Q: What surface of the target does this antibody Fv cover? The target is 5-carboxymethyl-2-hydroxymuconate Delta-isomerase from Motilimonas.

Target sequence: MPHLVLDFSEDLASTHDIPALLNAIHNTARDTGLFTPSAIKSRAKPYPFYRIGDMNESAKFLHLTVFLLKGRTDKEKYQFSQLMCRTLSELIDIPGSISVDVRDLDEEVYSKRLP

Starting Fv: VH: QVQLQESGPGLVKPSETLSLTCTVSGGSISNSFMYWGWIRQPPGKGLEWIGSIYYSGITDYNPSLKSRVTISVDTSKNQFSLKMNSMTAADTAVYYCARESRYPGILPAILSDDDLFYWGQGTLVTVSS VL: QSALTQPPSVSGAPGQRVAISCTGSSANIGSLVDVHWYQQLPRTAPKLLIYGDDKRPSGVPDRFSGSQSGTSASLVITGLQPEDEADYFCQSEERGKFITVFGTGTKVTVL

This is the structural model for those sequences.
Amino acid sequence: MPHLVLDFSEDLASTHDIPALLNAIHNTARDTGLFTPSAIKSRAKPYPFYRIGDMNESAKFLHLTVFLLKGRTDKEKYQFSQLMCRTLSELIDIPGSISVDVRDLDEEVYSKRLP
Amino acid sequence: QVQLQESGPGLVKPSETLSLTCTVSGGSISNSFMYWGWIRQPPGKGLEWIGSIYYSGITDYNPSLKSRVTISVDTSKNQFSLKMNSMTAADTAVYYCARESRYPGILPAILSDDDLFYWGQGTLVTVSS
Amino acid sequence: QSALTQPPSVSGAPGQRVAISCTGSSANIGSLVDVHWYQQLPRTAPKLLIYGDDKRPSGVPDRFSGSQSGTSASLVITGLQPEDEADYFCQSEERGKFITVFGTGTKVTVL
Repeated sequence: MPHLVLDFSEDLASTHDIPALLNAIHNTARDTGLFTPSAIKSRAKPYPFYRIGDMNESAKFLHLTVFLLKGRTDKEKYQFSQLMCRTLSELIDIPGSISVDVRDLDEEVYSKRLP
Repeated sequence: QVQLQESGPGLVKPSETLSLTCTVSGGSISNSFMYWGWIRQPPGKGLEWIGSIYYSGITDYNPSLKSRVTISVDTSKNQFSLKMNSMTAADTAVYYCARESRYPGILPAILSDDDLFYWGQGTLVTVSS
Repeated sequence: QSALTQPPSVSGAPGQRVAISCTGSSANIGSLVDVHWYQQLPRTAPKLLIYGDDKRPSGVPDRFSGSQSGTSASLVITGLQPEDEADYFCQSEERGKFITVFGTGTKVTVL
């Protein structure tokens, strides 16, 4: 059930392979064994306009939001965020910001079409 | 079974650079879930973490040692290395290499418990004046 | 950088219970950060004893147990045996950083 949503500075796509980065994040999540493989959904969205604190226009960002059904402990979510942050950092070295956020979804209000 | 073996000189002169290598066998250093670390223990004293490296080359260092430490990895040789500059008598210690897990709460089904943390035998490095 | 605080020594007679504290701060012991424990016999490398606060690797006797509460962790040895005489170290990390922190170490003496 996890959704892996990568927001990124649009100009990174001209110098980096964003589909490969997305695949690496997806595969790392799959390889933990925490999720049914077919349930993992990953996407990336570019941002043409952004600002990173007081840094200049050379600064870039990557931000991964992980949405998963609640029930995991805070330690599990923290360790997962650290693993994902390392995975992003391995594949892309940028001036600026790389961050990961893990958010709970309430199963009672979550809907999914079954194939 | 993963094994780690330290190699390098046991004696270093003051002000010179220590260079140690850790050879990993029985498993691949290219592992997305593991870190490869250096830890030292002065005689009769406690453990001090020096730093760790991820197989891609990303390093994390003890802030108190960072200015004189470099850790590197050679995945083709299944090895990682420590260089520590400006050695003094205070740096005399047993130096250990280790495989570290930082994600044990999310990986217990993938890896054996015995493989989560593993230390080499250690090598004594004496800095003689 | 910062060490986790452990008592320098504890002792007990065979069959007794001993406990070793590991005290840190919310930055390195708490609800988010795991604590690991190592046993170091004389002139040997440390060996993993407890990981993830309270989990035992295969081959570690069930008389060793770990727990965490607040900014402290504890290793408990029940049924103390002569072979348990060793140094014991806790380990954590600084929250949000990839920096490993060891405890100051505790010598366990079996009387």

A: It covers two helical stretches, Asn27 to Thr32 and Asp74 to Glu90, plus the loop residue Leu34. All structures and outcomes here are computed predictions, with nothing measured in a laboratory. Binder residues carry H: or L: for the heavy or light chain, target residues have no prefix, and numbering is sequential along each chain.

Q: The template, meaning the best design so far, has L:Leu32 against Asp74 and Tyr78. What does L:L32Y do?

A: Predicted affinity stays about the same, so the template stands. Tyrosine keeps both neighbours and adds Lys75, but losses elsewhere, including a backbone hydrogen bond to Gln79, may offset that.

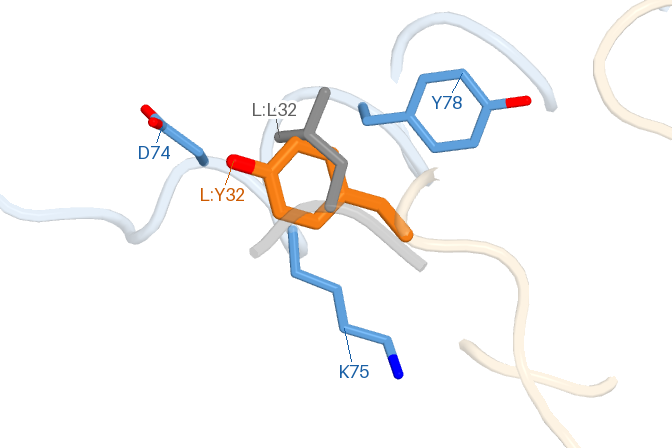
L:L32Y beside Asp74, Lys75 and Tyr78, with the old side chain gray, the new one orange and target residues blue. In every panel, a dashed line is a polar contact in that particular model; the text follows the consensus of the predictions, so the two can differ.

Q: H:Tyr35 rests against Arg86 and hydrogen-bonds to it. What about H:Y35F?

A: No real change in affinity is expected, and tyrosine stays. Phenylalanine loses the bond but still meets Arg86, suggesting the hydroxyl is dispensable.

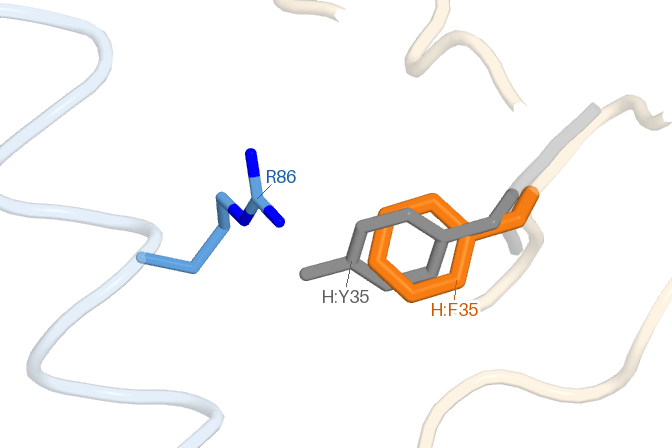
H:Y35F with Arg86.

Q: H:Ile110 touches Thr32. How does H:I110G fare?

A: It comes out level with the template and is not kept. Glycine makes no lasting contact, so this touch on Thr32 probably contributes little.

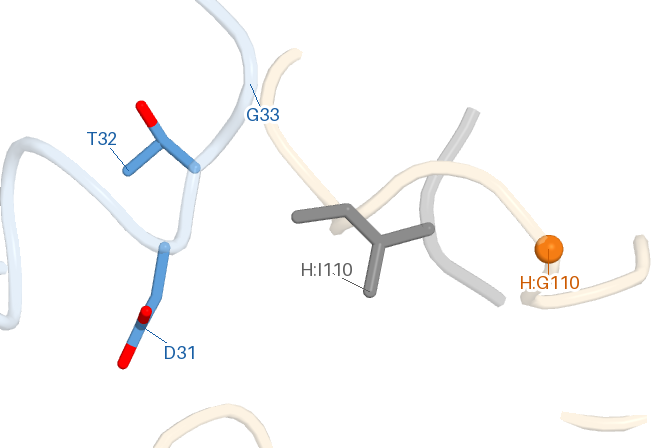
H:I110G near Asp31, Thr32 and Gly33.

Q: H:Ser32 only grazes Leu83. What happens with H:S32K?

A: This mutation is expected to enhance affinity, and it enters the template. Lysine forms a salt bridge with Asp31, a likely source of the gain. An unfavorable approach between H:Arg102 and the similarly charged Arg86 also disappears.

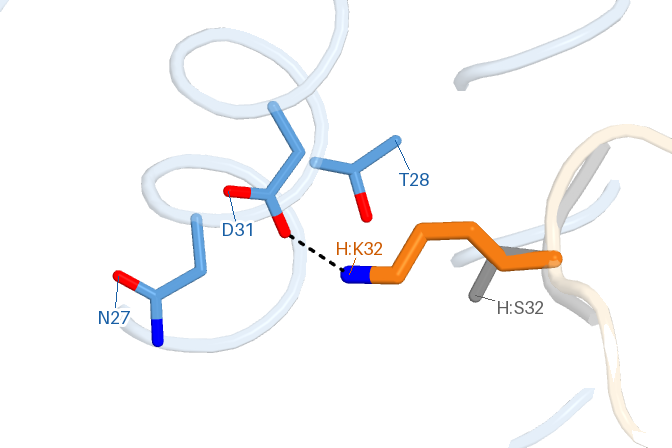
H:S32K with Asn27, Thr28 and Asp31.

Q: One mutant combines H:Y35V and H:I106L. The tyrosine bonds to Arg86, while H:Ile106 sits among Leu34, Glu76, Gln79 and Phe80. What follows?

A: The pair is expected to reduce affinity and is dropped. Valine no longer holds Arg86, leucine retains only Gln79, and contacts around Glu90 rearrange. Poorer packing at either position could be responsible.

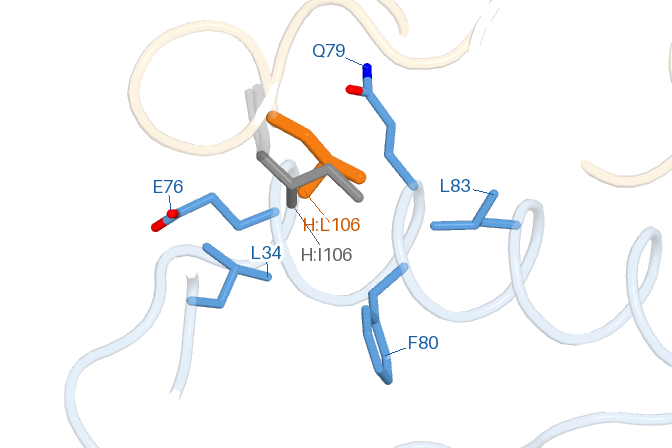
H:I106L among Leu34, Glu76, Gln79, Phe80 and Leu83.

Q: L:Gly96 hydrogen-bonds to Tyr78 through its backbone. And L:G96M?

A: Affinity is predicted to hold steady, so glycine remains. Methionine makes the same bond, which needs no side chain, and adds no contact of its own.

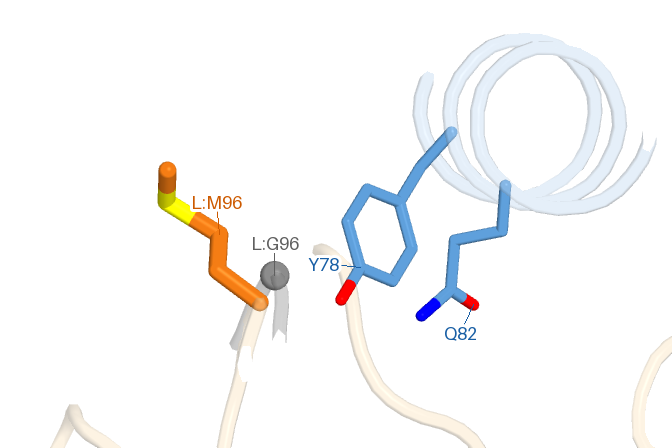
L:G96M with Tyr78 and Gln82.

Q: H:Phe33, in CDR-H1, lies against Asp31 and Leu83. What does H:F33L give?

A: It is expected to reduce affinity, and phenylalanine stays. Leucine finds no stable contact, and neighbouring H:Lys32 loses its salt bridge. The larger ring may both reach the target and help position that lysine.

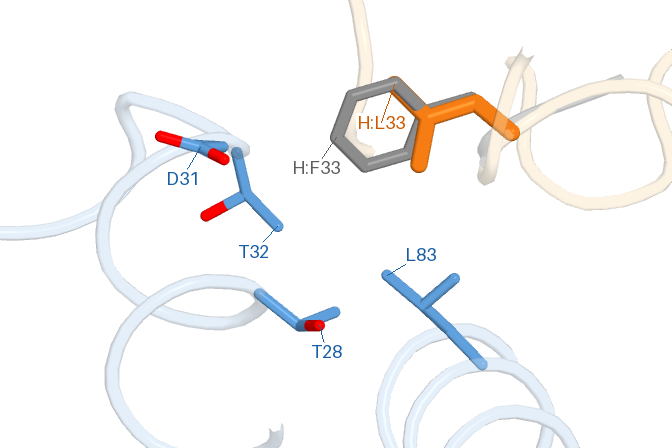
H:F33L near Thr28, Asp31, Thr32 and Leu83.

Q: In CDR-H3, the backbone of H:Gly105 bonds to Gln79. What about H:G105E?

A: Glutamate is expected to enhance affinity, making this mutant the template. The backbone bond survives, the new residue lies along Lys75, Glu76 and Gln79, and H:Ile106 regains Leu83. Added packing probably helps. The charge may suit Lys75 too, though no salt bridge appears.

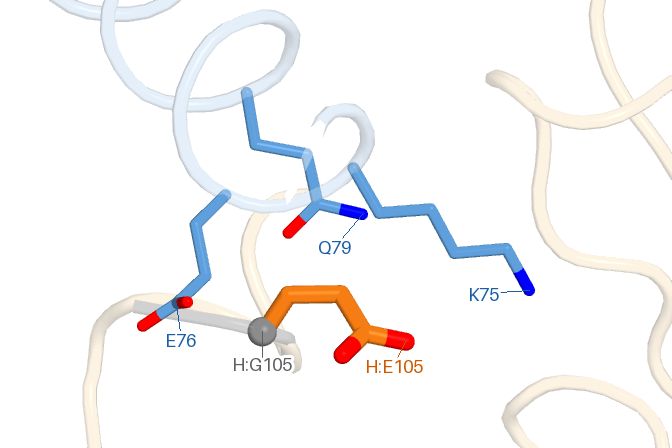
H:G105E beside Lys75, Glu76 and Gln79.

Q: H:Tyr103 covers Gln79, Gln82 and Leu83, and H:Ile106 meets Leu34, Glu76, Gln79, Phe80 and Leu83. How do H:Y103F and H:I106L do together?

A: They are expected to reduce affinity, so neither is kept. Phenylalanine preserves the tyrosine's contacts, while leucine again misses Leu34. Both mutants containing H:I106L fare worse, hinting that isoleucine's branching fits better, but neither isolates that mutation.

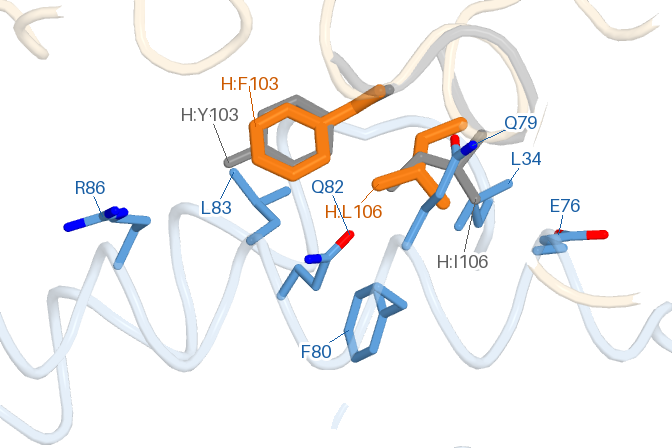
H:Y103F and H:I106L with Leu34, Glu76, Gln79, Phe80, Gln82 and Leu83.

Q: What if H:Y103R replaces that same ring over Gln79, Gln82 and Leu83?

A: That is expected to reduce affinity sharply, and the template stands. Arginine settles on no target residue, H:Lys32 and H:Phe33 lose Asp31, and H:Tyr54 loses Arg86. A flexible, charged chain probably cannot replace a flat ring on this partly hydrophobic patch.

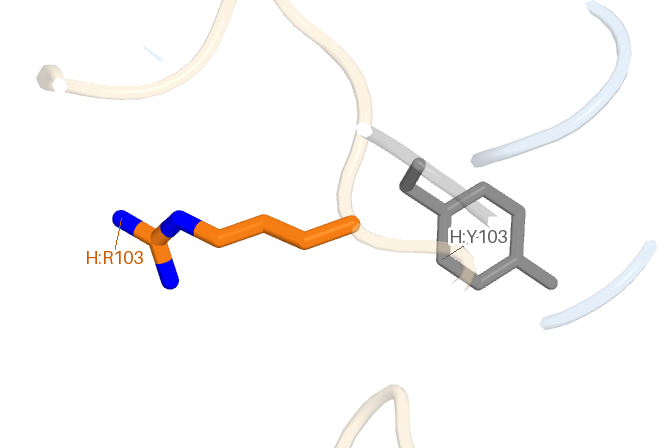
H:Y103R, with the old binder laid onto the new pose and no target residue near enough to draw.

Q: L:Arg95 leans on Tyr78. What comes of L:R95Y?

A: Modelled affinity is essentially unchanged, and arginine stays. Tyrosine leans on Tyr78 as well, so the contact seems not to depend on charge.

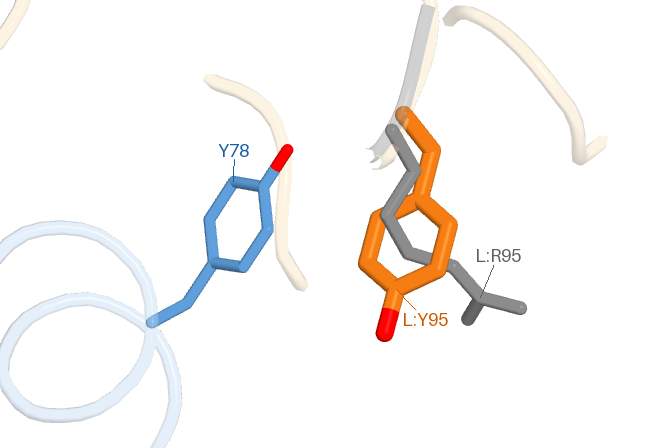
L:R95Y with Tyr78.

Q: H:Glu105 lies along Lys75, Glu76 and Gln79, and L:Ser31 just brushes Lys75. What about H:E105V with L:S31T?

A: This combination is expected to reduce affinity and is set aside. Both positions keep their contacts, including the backbone bond, so contacts do not explain it. Losing negative charge near Lys75 is one possibility, but the two mutations are not separated.

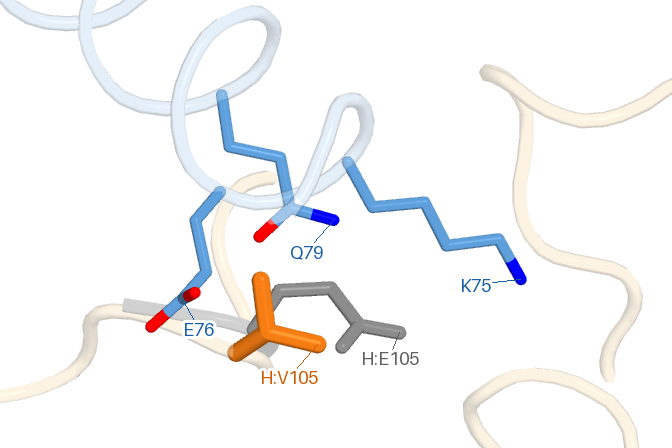
H:E105V beside Lys75, Glu76 and Gln79.

Q: L:Gly52, in CDR-L2, also has only a glancing contact with Lys75. How does L:G52D turn out?

A: Aspartate here is expected to reduce affinity, so glycine is retained. It makes no steady contact with the target. Lys75 already pairs with L:Asp34 and L:Asp53, and another acid may simply repel those or strain the loop.

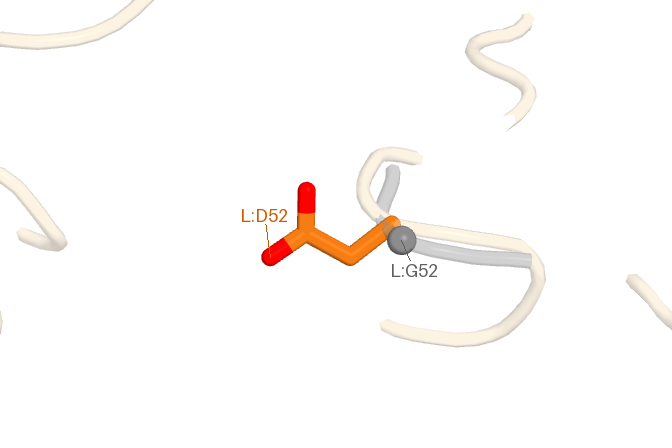
L:G52D, with no target residue close enough to show.

Q: In CDR-H2, H:Tyr54 touches Arg86 and Glu90, and H:Ile58 touches both plus Ser89. What do H:Y54N and H:I58L do?

A: Together they are expected to enhance affinity, and both join the template. Asparagine hydrogen-bonds to Glu90, leucine keeps only Arg86, and H:Lys32 adds packing against Asp31. A compact hydrogen-bond donor may suit Glu90 better than a bulky ring, although the credit belongs to the pair.

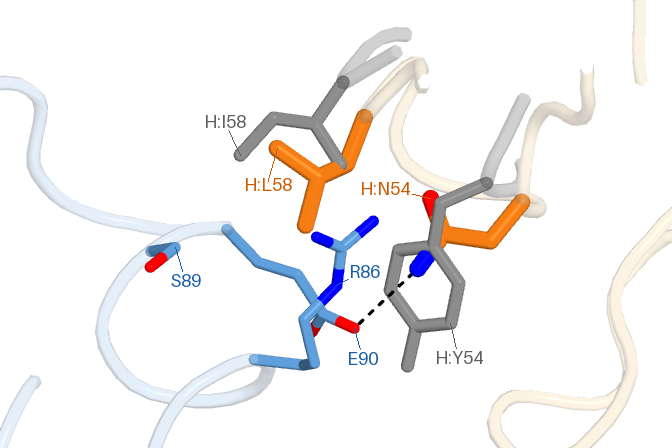
H:Y54N and H:I58L with Arg86, Ser89 and Glu90.

Q: H:Ile106 still sits among Leu34, Glu76, Gln79, Phe80 and Leu83. What is the effect of H:I106E?

A: It is expected to reduce affinity greatly and is rejected. Glutamate touches only Lys75 and Gln79, leaving the hydrophobic residues, while H:Glu105 loses Lys75 and Glu76 and H:Tyr103 loses Gln82. Burying a charge in this oily patch, beside acidic Glu76, is probably too costly.

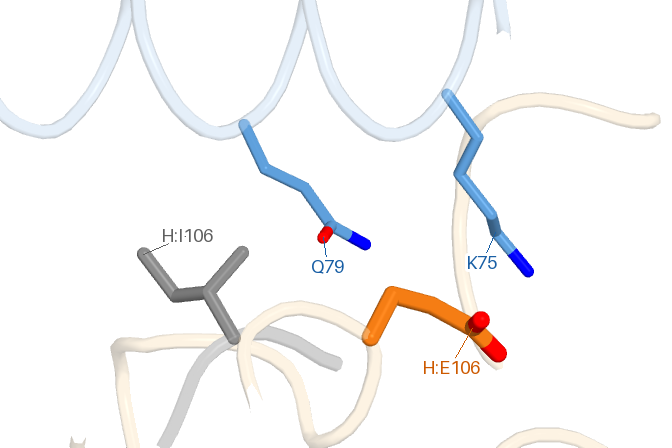
H:I106E with Lys75 and Gln79, the old binder laid onto the new pose.

Q: L:Ser31 skims Lys75. What about L:S31K?

A: Expected affinity is much the same, and serine stays. Lysine hardly reaches Lys75 either, so this position appears too peripheral for the like charges to matter.

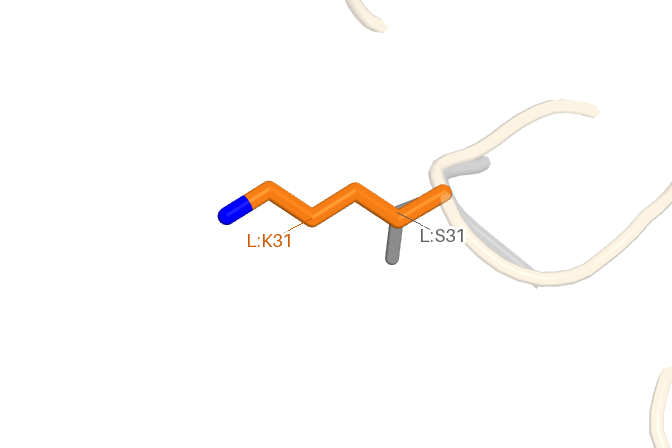
L:S31K, with no target residue near enough to draw.

Q: Which design is best overall?

A: The one carrying H:S32K, H:Y54N, H:I58L and H:G105E. That set is expected to enhance affinity greatly over the start, and its interface is predicted with confidence.

Its sequence: VH: QVQLQESGPGLVKPSETLSLTCTVSGGSISNKFMYWGWIRQPPGKGLEWIGSINYSGLTDYNPSLKSRVTISVDTSKNQFSLKMNSMTAADTAVYYCARESRYPEILPAILSDDDLFYWGQGTLVTVSS VL: QSALTQPPSVSGAPGQRVAISCTGSSANIGSLVDVHWYQQLPRTAPKLLIYGDDKRPSGVPDRFSGSQSGTSASLVITGLQPEDEADYFCQSEERGKFITVFGTGTKVTVL

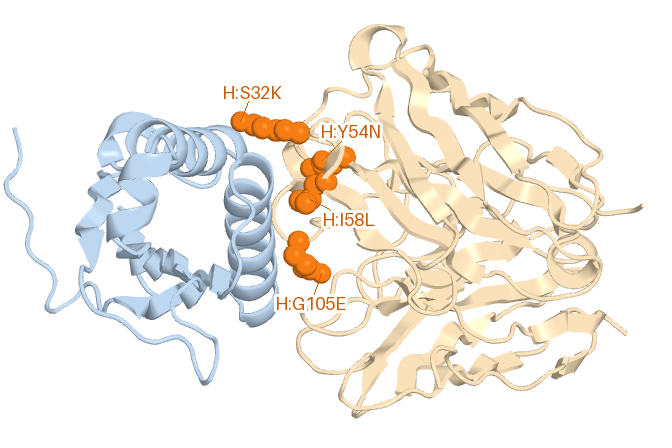
The whole final complex, with the target pale blue, the binder pale orange and side chains that differ from the start as orange spheres.

Q: So what does this target want from a binder?

A: The predictions favor a hydrophobic centre around Leu83, with aromatic rings at H:Phe33 and H:Tyr103, and H:Ile106 reaching Leu34 and Phe80. Around it they favor matched polar partners: H:Lys32 for Asp31, H:Glu105 alongside Lys75 and Gln79, and H:Asn54 bonding to Glu90, accompanied by H:Leu58. Salt bridges from H:Asp60 to Arg86, and from L:Asp34 and L:Asp53 to Lys75, are present in both the starting and final designs, though no mutant tests them.

The hydroxyl of H:Tyr35 looks optional, and the mutations at H:Ile110, L:Leu32, L:Arg95 and L:Gly96 make little predicted difference. The predictions argue most strongly against putting charge in the centre, as with H:Y103R or H:I106E. They also disfavor shrinking H:Phe33 to leucine, adding an acid at L:Gly52 and, less certainly, exchanging H:Ile106 for leucine.